# An antibody Fv against a head-tail adaptor protein

The starting design was an antibody Fv that sat with both chains against the head-tail adaptor protein from Pseudomonadota, spanning several strands and the loops beside them.

Target sequence: MSYTAQELNTKITLSRYTYEVDEIGQPIVTYVPYAEAFAKFEPLIGREFFASAQTTSEAQAKVTMRWRRDLDATDRLTARGQHWDIVSIQNIKNRNRELLIYVKRNPIADG

Starting design: VH: QVQLVQSGAEVKKPGASVKVSCKAFGYIFTYFEIHWVRQAPGQGLEWVGWIKPNNGIANYAQKFQGRVTMTRDTSISTAYMELSRLRSDDTAVYYCARYHPNTRALDIWGQGTMVTVSS VL: DIQMTQSPSSVSASVGDRVTIACRASESVGTLFNWYQQRPGKAPQLLIYAASTLQSGVPSRFSGSGSGTDFTLTINSLQPEDFATYYCQQDVNSRFTFGGGTKLEIK

Modelled complex:
């Protein structure tokens, strides 16, 4: 087991990224909240950041939560008052029980 | 108008590397993931991975981890896929495609780049 | 990863025929499911997304149905340009897999 019920103590909001074009051709980008969940939120420190990354030092936290089919790499997570971009989504042991999500802070969207 | 234009065909020897480019036109490059999909002669489609052009984050199919690197240059709206330690079974057409978040599908495809690996 | 199994692998049909192509996922994908068409010598093109929604510019003779694990592409009144290979694809947790393809040939 990667978590207990007490470890699922962080509320996260999942938001869907959408793209629209207005009548004059300008893009409108929107993040629309579609779900809330409780998760284990673990900031990454040091070497663990780099162990699984395909690029240099990308992930800053890992999020463990109950599996859900609809989570997409373009979604945004909101946790601890901050917005997070998805680095990877992993279905732990391919059992449809737990998701392991590596995330990186999105400083443009903070505020 | 919206299109992806890829670099030309490549012939490589086993053990070499290849870098394929994919230039975007007619849309804001940083707003959409770029996926790479390959097709060996006479075979089906095989997903290689994706890159987020806005921040450079990439994710690869397990089969290609350790041999593929996806990068981009936002100043010229171009994505790249580099495959190293080439083998004859890497001979394929390599496509880039735009992932549209509204449809969750690959809605625009490049013309493909033939990579031939032969001794 | 989720395996996508298409059947049949090939179909022979005549212009005007109705053709049905099936795709089965090894586990539920909900409606996170797409169809692509690939004409000989060309890149694939998006045909149907979200299991049943036609992409812009796709003729109404194409339709998609299904959710979960079993999906169907139907082509009513085949036209000459429809002779191509069709691929299904799933998008669960942004790790794509494609079916093996169904080649639609002239009888």
């Amino acid at each position: 087991m990667s978590y207990t019920a007490q470890e699922l103590n962080t509320k996260i909001t999942l938001s869907r990224y959408t793209y629209e074009v207005d009548e004059i051709g300008q893009p409108i980008v929107t993040y629309v909240p579609y779900a809330e969940a409780f998760a284990k939120f673990e900031p990454l420190i040091g070497r663990e950041f780099f162990a699984s990354a395909q690029t240099t030092s990308e992930a800053q936290a890992k999020v463990t939560m109950r599996w859900r089919r609809d989570l997409d790499a373009t979604d945004r997570l909101t946790a601890r008052g901050q917005h997070w971009d998805i680095v990877s989504i992993q279905n732990i042991k391919n059992r449809n029980r737990e998701l392991l999500i590596y995330v990186k802070r999105n400083p443009i969207a903070d505020g | 108008q919206v299109q992806l234009v890829q670099s030309g065909a490549e012939v490589k020897k086993p053990g070499a590397s290849v870098k394929v480019s994919c230039k975007a036109f007619g849309y804001i490059f940083t707003y959409f993931e770029i996926h790479w999909v390959r097709q060996a002669p006479g075979q089906g489609l095989e997903w290689v991975g994706w890159i987020k052009p806005n921040n450079g984050i990439a994710n690869y199919a397990q089969k290609f981890q350790g041999r593929v690197t996806m990068t981009r240059d936002t100043s010229i709206s171009t994505a790249y896929m580099e495959l190293s330690r080439l083998r004859s079974d890497d001979t394929a057409v390599y496509y880039c495609a735009r992932y549209h978040p509204n449809t969750r599908a690959l809605d625009i495809w490049g013309q493909g780049t033939m990579v031939t690996v032969s001794s | 990863d989720i395996q996508m199994t298409q059947s049949p692998s090939s179909v022979s049909a005549s212009v005007g025929d109705r053709v049905t192509i099936a795709c089965r996922a090894s586990e539920s994908v909900g409606t996170l499911f797409n169809w692509y068409q690939q004409r000989p010598g060309k890149a694939p093109q998006l045909l149907i997304y979200a299991a049943s929604t036609l992409q812009s510019g796709v003729p109404s003779r194409f339709s998609g149905s299904g959710s979960g694990t079993d999906f169907t592409l139907t082509i009513n009144s085949l036209q000459p340009e429809d002779f191509a290979t069709y691929y299904c694809q799933q998008d669960v947790n942004s790790r794509f897999t494609f079916g093996g393809g169904t080649k639609l040939e002239i009888k």

Every structure and binding effect described here was computed, and none was measured. Binder residues are marked HC (heavy chain) or LC (light chain), and unmarked residues belong to the target. Numbering runs sequentially along each chain.

CDR-H1 and CDR-H3 gathered around the target's Tyr17 and Tyr19, while CDR-H2 lay along the strand carrying Ile86 and Val87. The light chain met Arg69, and both chains converged on Asp72 and Ala73 in the same loop. Each candidate was made from the baseline, the best design up to that point.

## The heavy-chain loops and the target strands

The first candidate changed HC histidine 100 to tryptophan and LC valine 29 to isoleucine. The histidine had rested against Tyr19, and the valine had grazed Arg69. Predicted affinity was essentially unchanged, so the starting design remained the baseline. Both new residues kept the same partners, suggesting that there was room for extra bulk but little to gain from it.

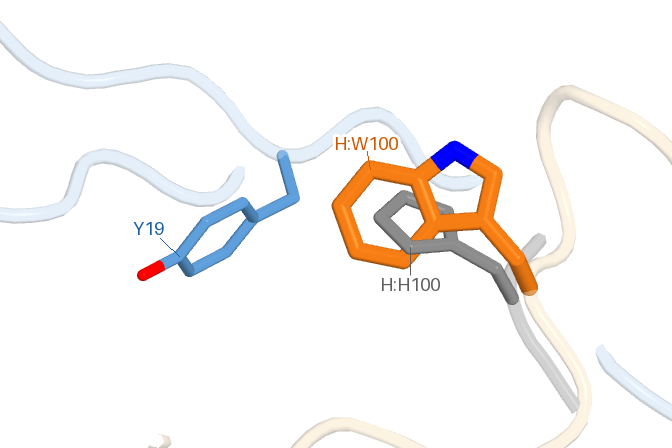
HC histidine 100 to tryptophan beside Tyr19, with the old side chain in gray, the new one in orange and the target in blue. Each close-up shows one of several predicted models, with close polar atoms joined by dashes; the discussion ignores those that don't recur across predictions.

Next came HC asparagine 59 to glutamate with HC proline 101 to methionine. The asparagine had brushed Val87 and Ser88, and the proline had leaned on Tyr17. Predicted affinity fell sharply, and the Fv could not be placed reliably. Losing the proline may have loosened CDR-H3, though the new charge could also have been responsible.

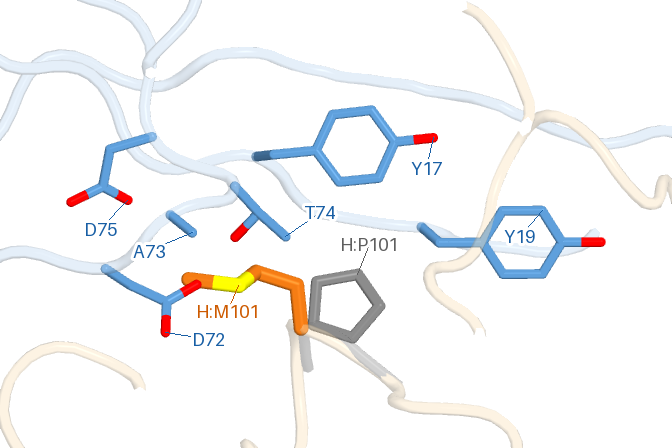
HC proline 101 to methionine near Tyr17 and Tyr19, overlaid on the baseline pose.

Another candidate removed two hydroxyls, changing HC tyrosine 31 to phenylalanine and HC tyrosine 99 to phenylalanine. HC Tyr31 had contacted Tyr19, Pro27 and Val29 and made a backbone hydrogen bond to Tyr17. HC Tyr99 had lain against Asp72 and Thr74, hydrogen-bonding to the aspartate. The pair was predicted to be very damaging and gave no dependable pose. Because phenylalanine can still make backbone bonds, the lost hydroxyl near Asp72 was the likelier cause.

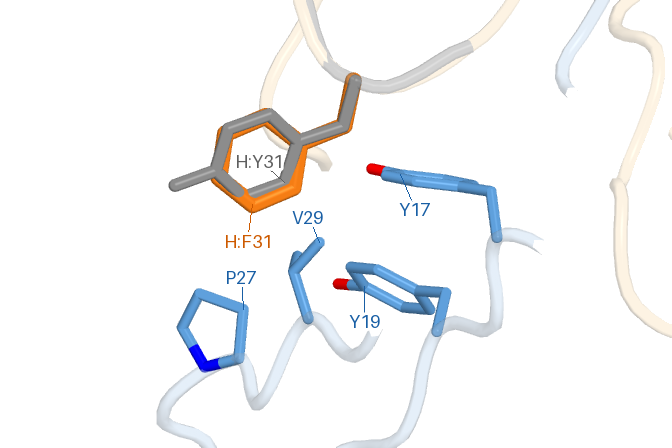
HC tyrosine 31 to phenylalanine among Tyr17, Tyr19, Pro27 and Val29, overlaid on the baseline pose.

HC asparagine 59 to threonine, at the fringe near Val87, was paired with HC asparagine 102 to tryptophan. HC Asn102 had nestled against Tyr19 and hydrogen-bonded to its backbone. The result was a large predicted loss, with the new contacts uncertain. An indole may have been unable to approach the backbone as the small amide did.

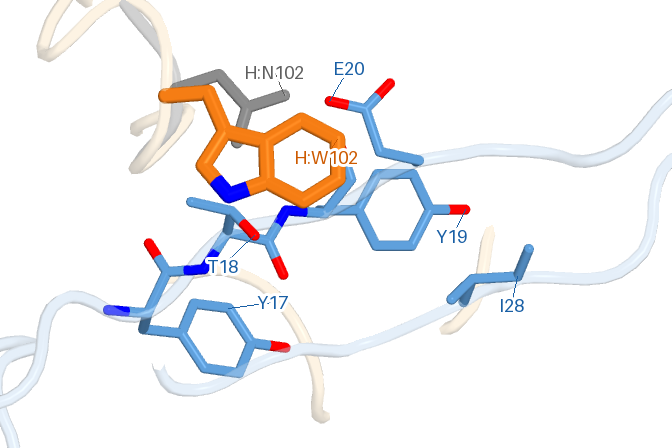
HC asparagine 102 to tryptophan near Thr18, Tyr19 and Glu20, overlaid on the baseline pose.

HC phenylalanine 32 to tyrosine came with HC lysine 52 to alanine. The ring had touched Tyr19, while the lysine had hydrogen-bonded to the backbones of Ala73 and Ile86. This was expected to hurt badly, and no convincing complex emerged. Alanine cannot bridge the target's loop and strand that way, although the added hydroxyl may also have contributed.

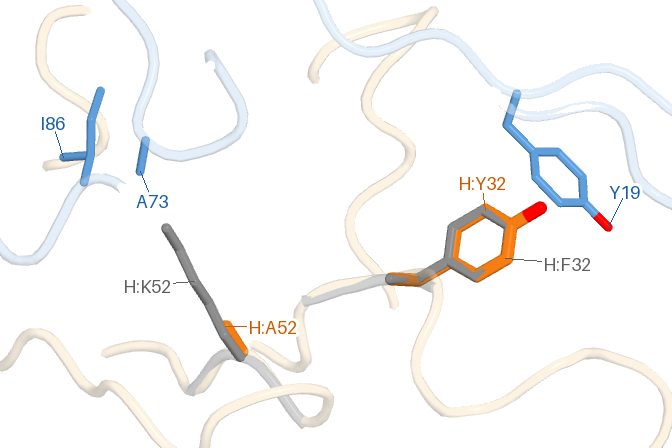
HC lysine 52 to alanine and HC phenylalanine 32 to tyrosine with Tyr19, Ala73 and Ile86, overlaid on the baseline pose.

## The Arg69 to Thr74 loop and its surroundings

Still working from the starting design, the next candidate combined HC tyrosine 99 to leucine with LC serine 94 to threonine. Both old residues had hydrogen-bonded to Asp72, and the serine had also bonded to the Ala73 backbone. Binding was predicted to weaken greatly, leaving no reliable pose. Leucine lacks a hydroxyl, and threonine's extra methyl may have crowded Ala73.

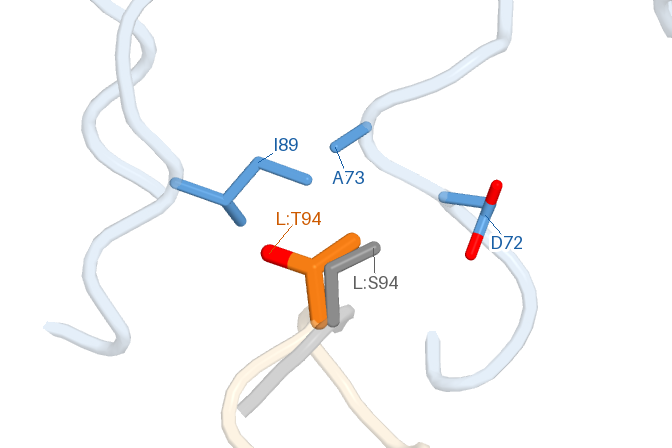
LC serine 94 to threonine near Asp72, Ala73 and Ile89, overlaid on the baseline pose.

HC asparagine 55 to aspartate and HC asparagine 102 to arginine altered a glancing contact with Asp85 and the bond to the Tyr19 backbone, respectively. Predicted affinity dropped steeply, and the placement became uncertain. Repulsion from Asp85 or a poor fit for the long arginine could each have explained it.

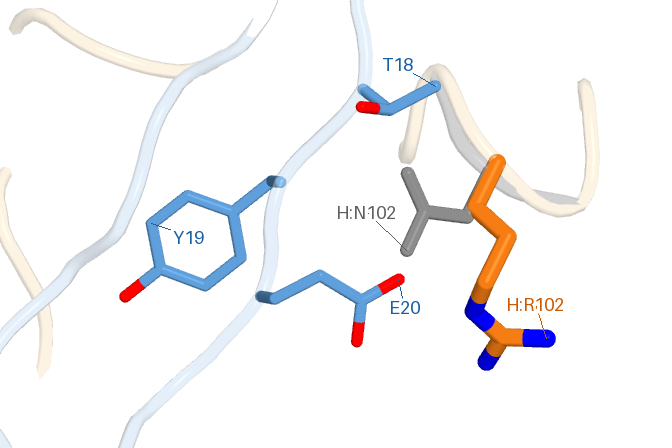
HC asparagine 102 to arginine near Thr18, Tyr19 and Glu20, overlaid on the baseline pose.

HC glutamate 33 to alanine was then tried with LC serine 94 to arginine. The glutamate had rested on Thr74, and the serine had bonded to Asp72 and Ala73. The predicted loss was severe, with no trustworthy contacts. Arginine complements Asp72 in charge but may have been too large for the serine's niche.

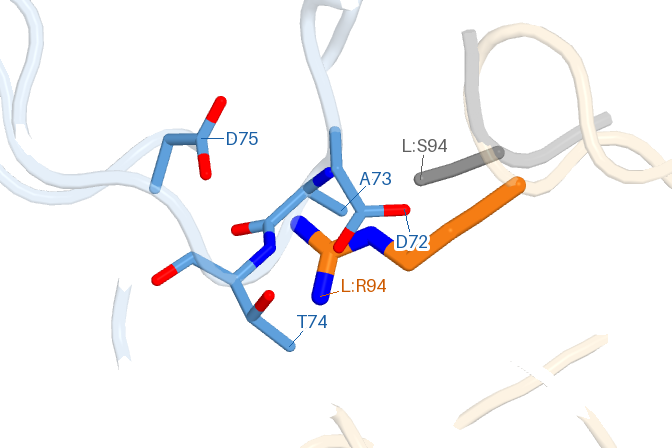
LC serine 94 to arginine near Asp72, Ala73, Thr74 and Asp75, overlaid on the baseline pose.

Another pair was LC glutamate 27 to asparagine and LC valine 92 to lysine. The glutamate had hydrogen-bonded to Asn96, and the valine had lain against Arg69. These mutations were expected to hurt considerably, and the pose was unresolved. Lysine probably brought a positive charge beside Arg69, while asparagine may have fallen short of Asn96.

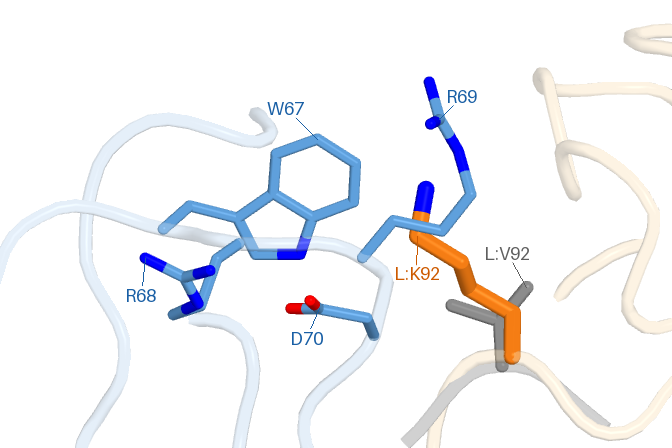
LC valine 92 to lysine near Arg68 and Arg69, overlaid on the baseline pose.

HC phenylalanine 32 to glutamine and HC asparagine 59 to phenylalanine took a ring away from Tyr19 and added one where the asparagine had skimmed Val87 and Ser88. Predicted affinity fell a long way, without a clear binding mode. Every replacement of HC Asn59 had fared poorly, but each came with another mutation, so its own role stayed unknown.

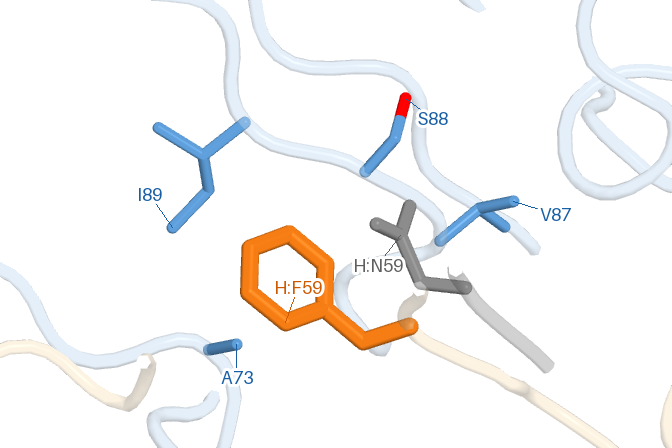
HC asparagine 59 to phenylalanine near Val87, Ser88 and Ile89.

LC valine 29 to isoleucine, at the edge of Arg69, returned with LC serine 94 to glycine, which removed the side chain facing Asp72 and Ala73. The combination was predicted to be highly damaging and could not be positioned with confidence. Since the isoleucine had been tolerated earlier, glycine was the probable cause, through a lost hydroxyl or a floppier loop.

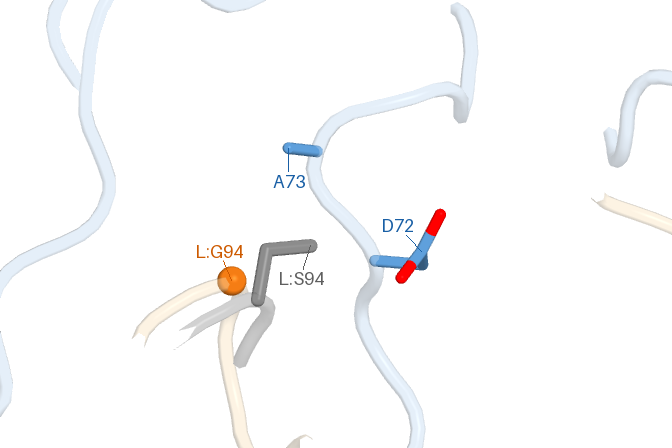
LC serine 94 to glycine beside Asp72 and Ala73.

HC asparagine 102 to arginine was also combined with LC serine 94 to glycine, replacing hydrogen-bond partners of Tyr19 and of Asp72 and Ala73. Again the predicted loss was large and the pose doubtful. The glycine might have sufficed, so this revealed little about the arginine.

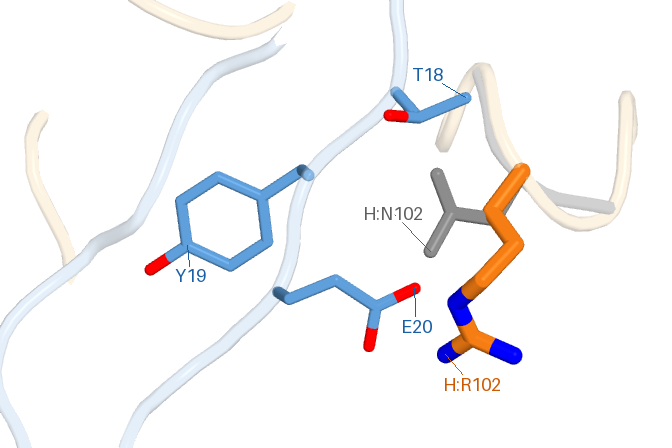
HC asparagine 102 to arginine beside Thr18, Tyr19 and Glu20, overlaid on the baseline pose.

Within CDR-H3, HC tyrosine 99 to glutamine and HC histidine 100 to asparagine replaced two rings with amides. The tyrosine had met Asp72 and Thr74, and the histidine Tyr19. Binding was predicted to weaken markedly, with no settled arrangement. Together with the phenylalanine and leucine candidates, this suggested that HC Tyr99 needed both ring and hydroxyl, though it was never mutated alone.

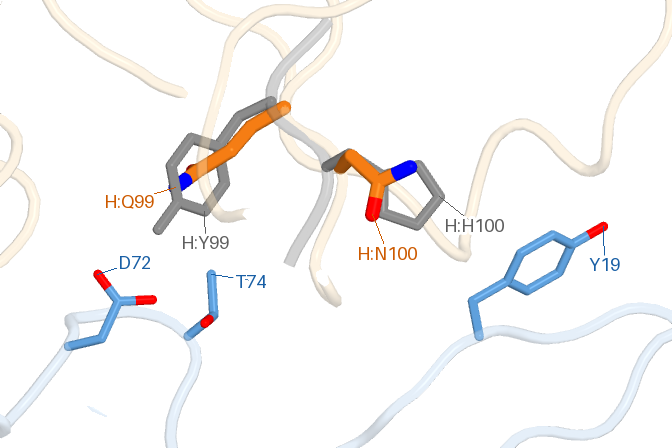
HC tyrosine 99 to glutamine and HC histidine 100 to asparagine with Tyr19, Asp72 and Thr74.

HC arginine 104 to lysine came with LC arginine 95 to tyrosine. HC Arg104, close to Arg16, had formed a salt bridge with Asp72 and a hydrogen bond to the Asp70 backbone. LC Arg95 had only grazed Ile89. Predicted affinity plunged, and no new contacts could be assigned. Lysine may have lacked arginine's reach and spread of donors, or the tyrosine may have fitted poorly.

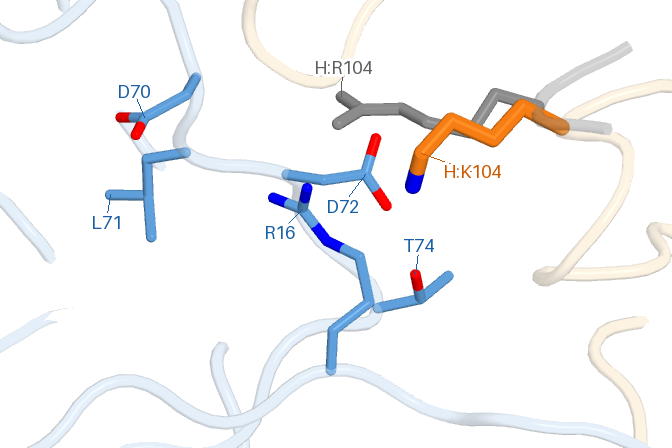
HC arginine 104 to lysine near Arg16, Asp70 and Asp72.

## The stretch from Asp85 to Leu99

HC asparagine 55 to histidine and LC glutamate 27 to leucine changed the light contact with Asp85 and the hydrogen bond to Asn96. They were predicted to be strongly damaging, and the complex was poorly defined. Leucine cannot make that bond, but such peripheral contacts did not readily explain so large a loss.

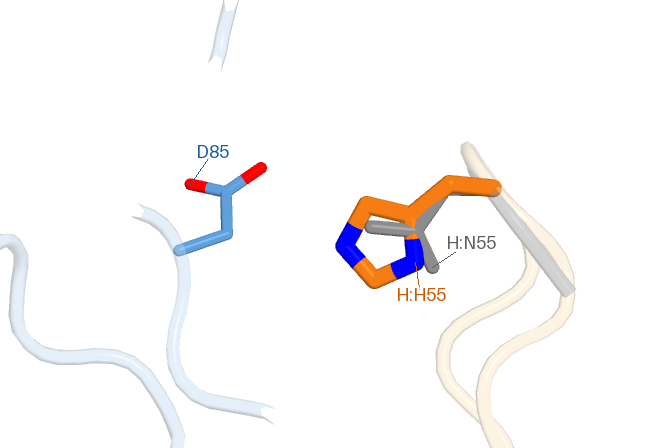
HC asparagine 55 to histidine beside Asp85, overlaid on the baseline pose.

HC histidine 100 to tryptophan, against Tyr19, was next paired with LC asparagine 93 to phenylalanine. The asparagine had touched Ile89 and hydrogen-bonded to Trp67 and the backbones of Arg68, Arg69 and Leu71. The pair was predicted to be tolerated, with no real gain, and was not carried forward.

The tryptophan stayed on Tyr19, and the phenylalanine settled against Arg69, Leu71, Ile89 and Leu99, so nonpolar packing may have made up for the lost bonds. Elsewhere, HC Ile57 reached Lys104 and HC Arg104 bonded to the Leu71 backbone. HC Asn102 and LC Glu27 lost their hydrogen bonds, and LC Asp91 no longer lay close to Asp72.

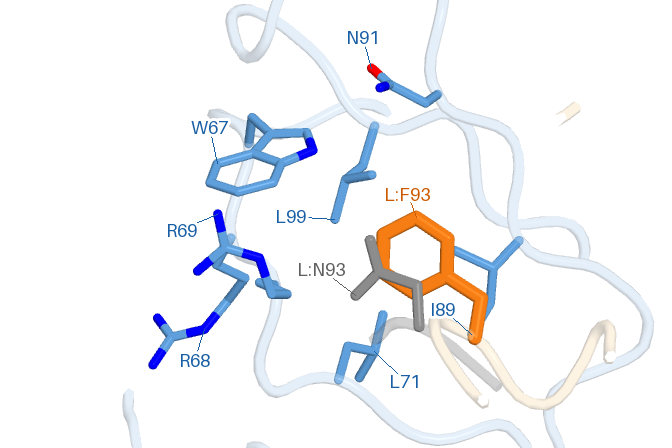
LC asparagine 93 to phenylalanine among Trp67, Arg69, Leu71, Ile89 and Leu99.

## Where the two chains face Asp72

LC aspartate 91 to asparagine was combined with LC arginine 95 to isoleucine. The aspartate had sat near Asp72, and the arginine at the margin of Ile89. Predicted affinity rose greatly, and this candidate became the baseline. Neither new residue made a persistent target contact. Relief of repulsion between the two aspartates was a plausible reason, although the isoleucine's share could not be separated.

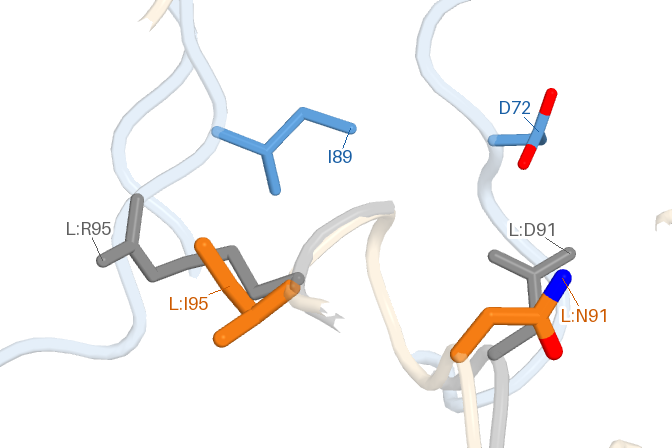
LC aspartate 91 to asparagine and LC arginine 95 to isoleucine with Asp72 and Ile89.

On that baseline came HC glutamate 33 to isoleucine and LC asparagine 91 to arginine. The glutamate had rested on Thr74 with its charge near Asp72, while the asparagine had no lasting partner. The pair was predicted to strengthen binding, a clear gain though smaller than the previous one, and was kept.

HC Ile33 fitted against Ala73 and Thr74, and LC Arg91 formed a salt bridge with Asp72. Removing another acid and supplying a countercharge probably suited that aspartate, but neither mutation was isolated. HC Lys52 also gained a salt bridge to Asp85, HC Arg104 a contact with Arg16, and LC Ser28 a backbone hydrogen bond to Arg69. The bonds from HC Arg104 to Asp70 and from LC Asn93 to Leu71 were lost.

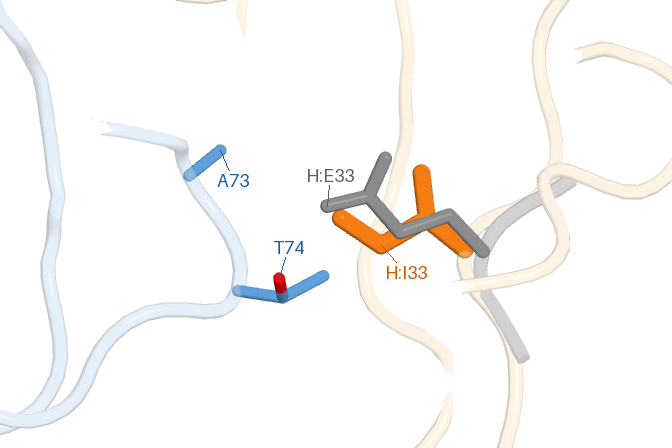
HC glutamate 33 to isoleucine beside Ala73 and Thr74.

## The whole interface

That candidate was the best overall. It differed from the start by HC Ile33, LC Arg91 and LC Ile95, had a confidently modelled interface, and was predicted to bind far more strongly.

Final design: VH: QVQLVQSGAEVKKPGASVKVSCKAFGYIFTYFIIHWVRQAPGQGLEWVGWIKPNNGIANYAQKFQGRVTMTRDTSISTAYMELSRLRSDDTAVYYCARYHPNTRALDIWGQGTMVTVSS VL: DIQMTQSPSSVSASVGDRVTIACRASESVGTLFNWYQQRPGKAPQLLIYAASTLQSGVPSRFSGSGSGTDFTLTINSLQPEDFATYYCQQRVNSIFTFGGGTKLEIK

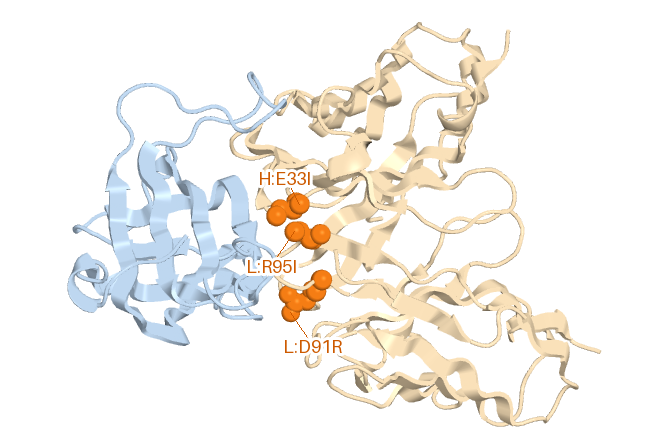
The final complex, with the target in pale blue, the binder in pale orange and side chains that differ from the start as orange spheres.

Above all, the predictions favored a binder that complemented Asp72. The preferred arrangement had hydroxyls from HC Tyr99 and the small LC Ser94, a neutral or positive residue at LC 91, and nonpolar side chains at HC 33 and LC 95, with HC Arg104 retained alongside. Around this center, HC Tyr31, HC Phe32 and HC Asn102 met Tyr19, HC Lys52 linked the target's loop and strand, and LC Val92 lay on Arg69. HC 100 accepted a larger ring, and LC 93 either an amide or a phenyl ring.

Because the mutations came in pairs, these assignments remained inferences. Within that limit, the predictions favored keeping acids away from Asp72, avoiding like charges beside Arg69 and Asp85, leaving the size of LC Ser94 alone, and preserving the heavy chain's hydrogen-bonding side chains at Asp72, Ala73 and Tyr19.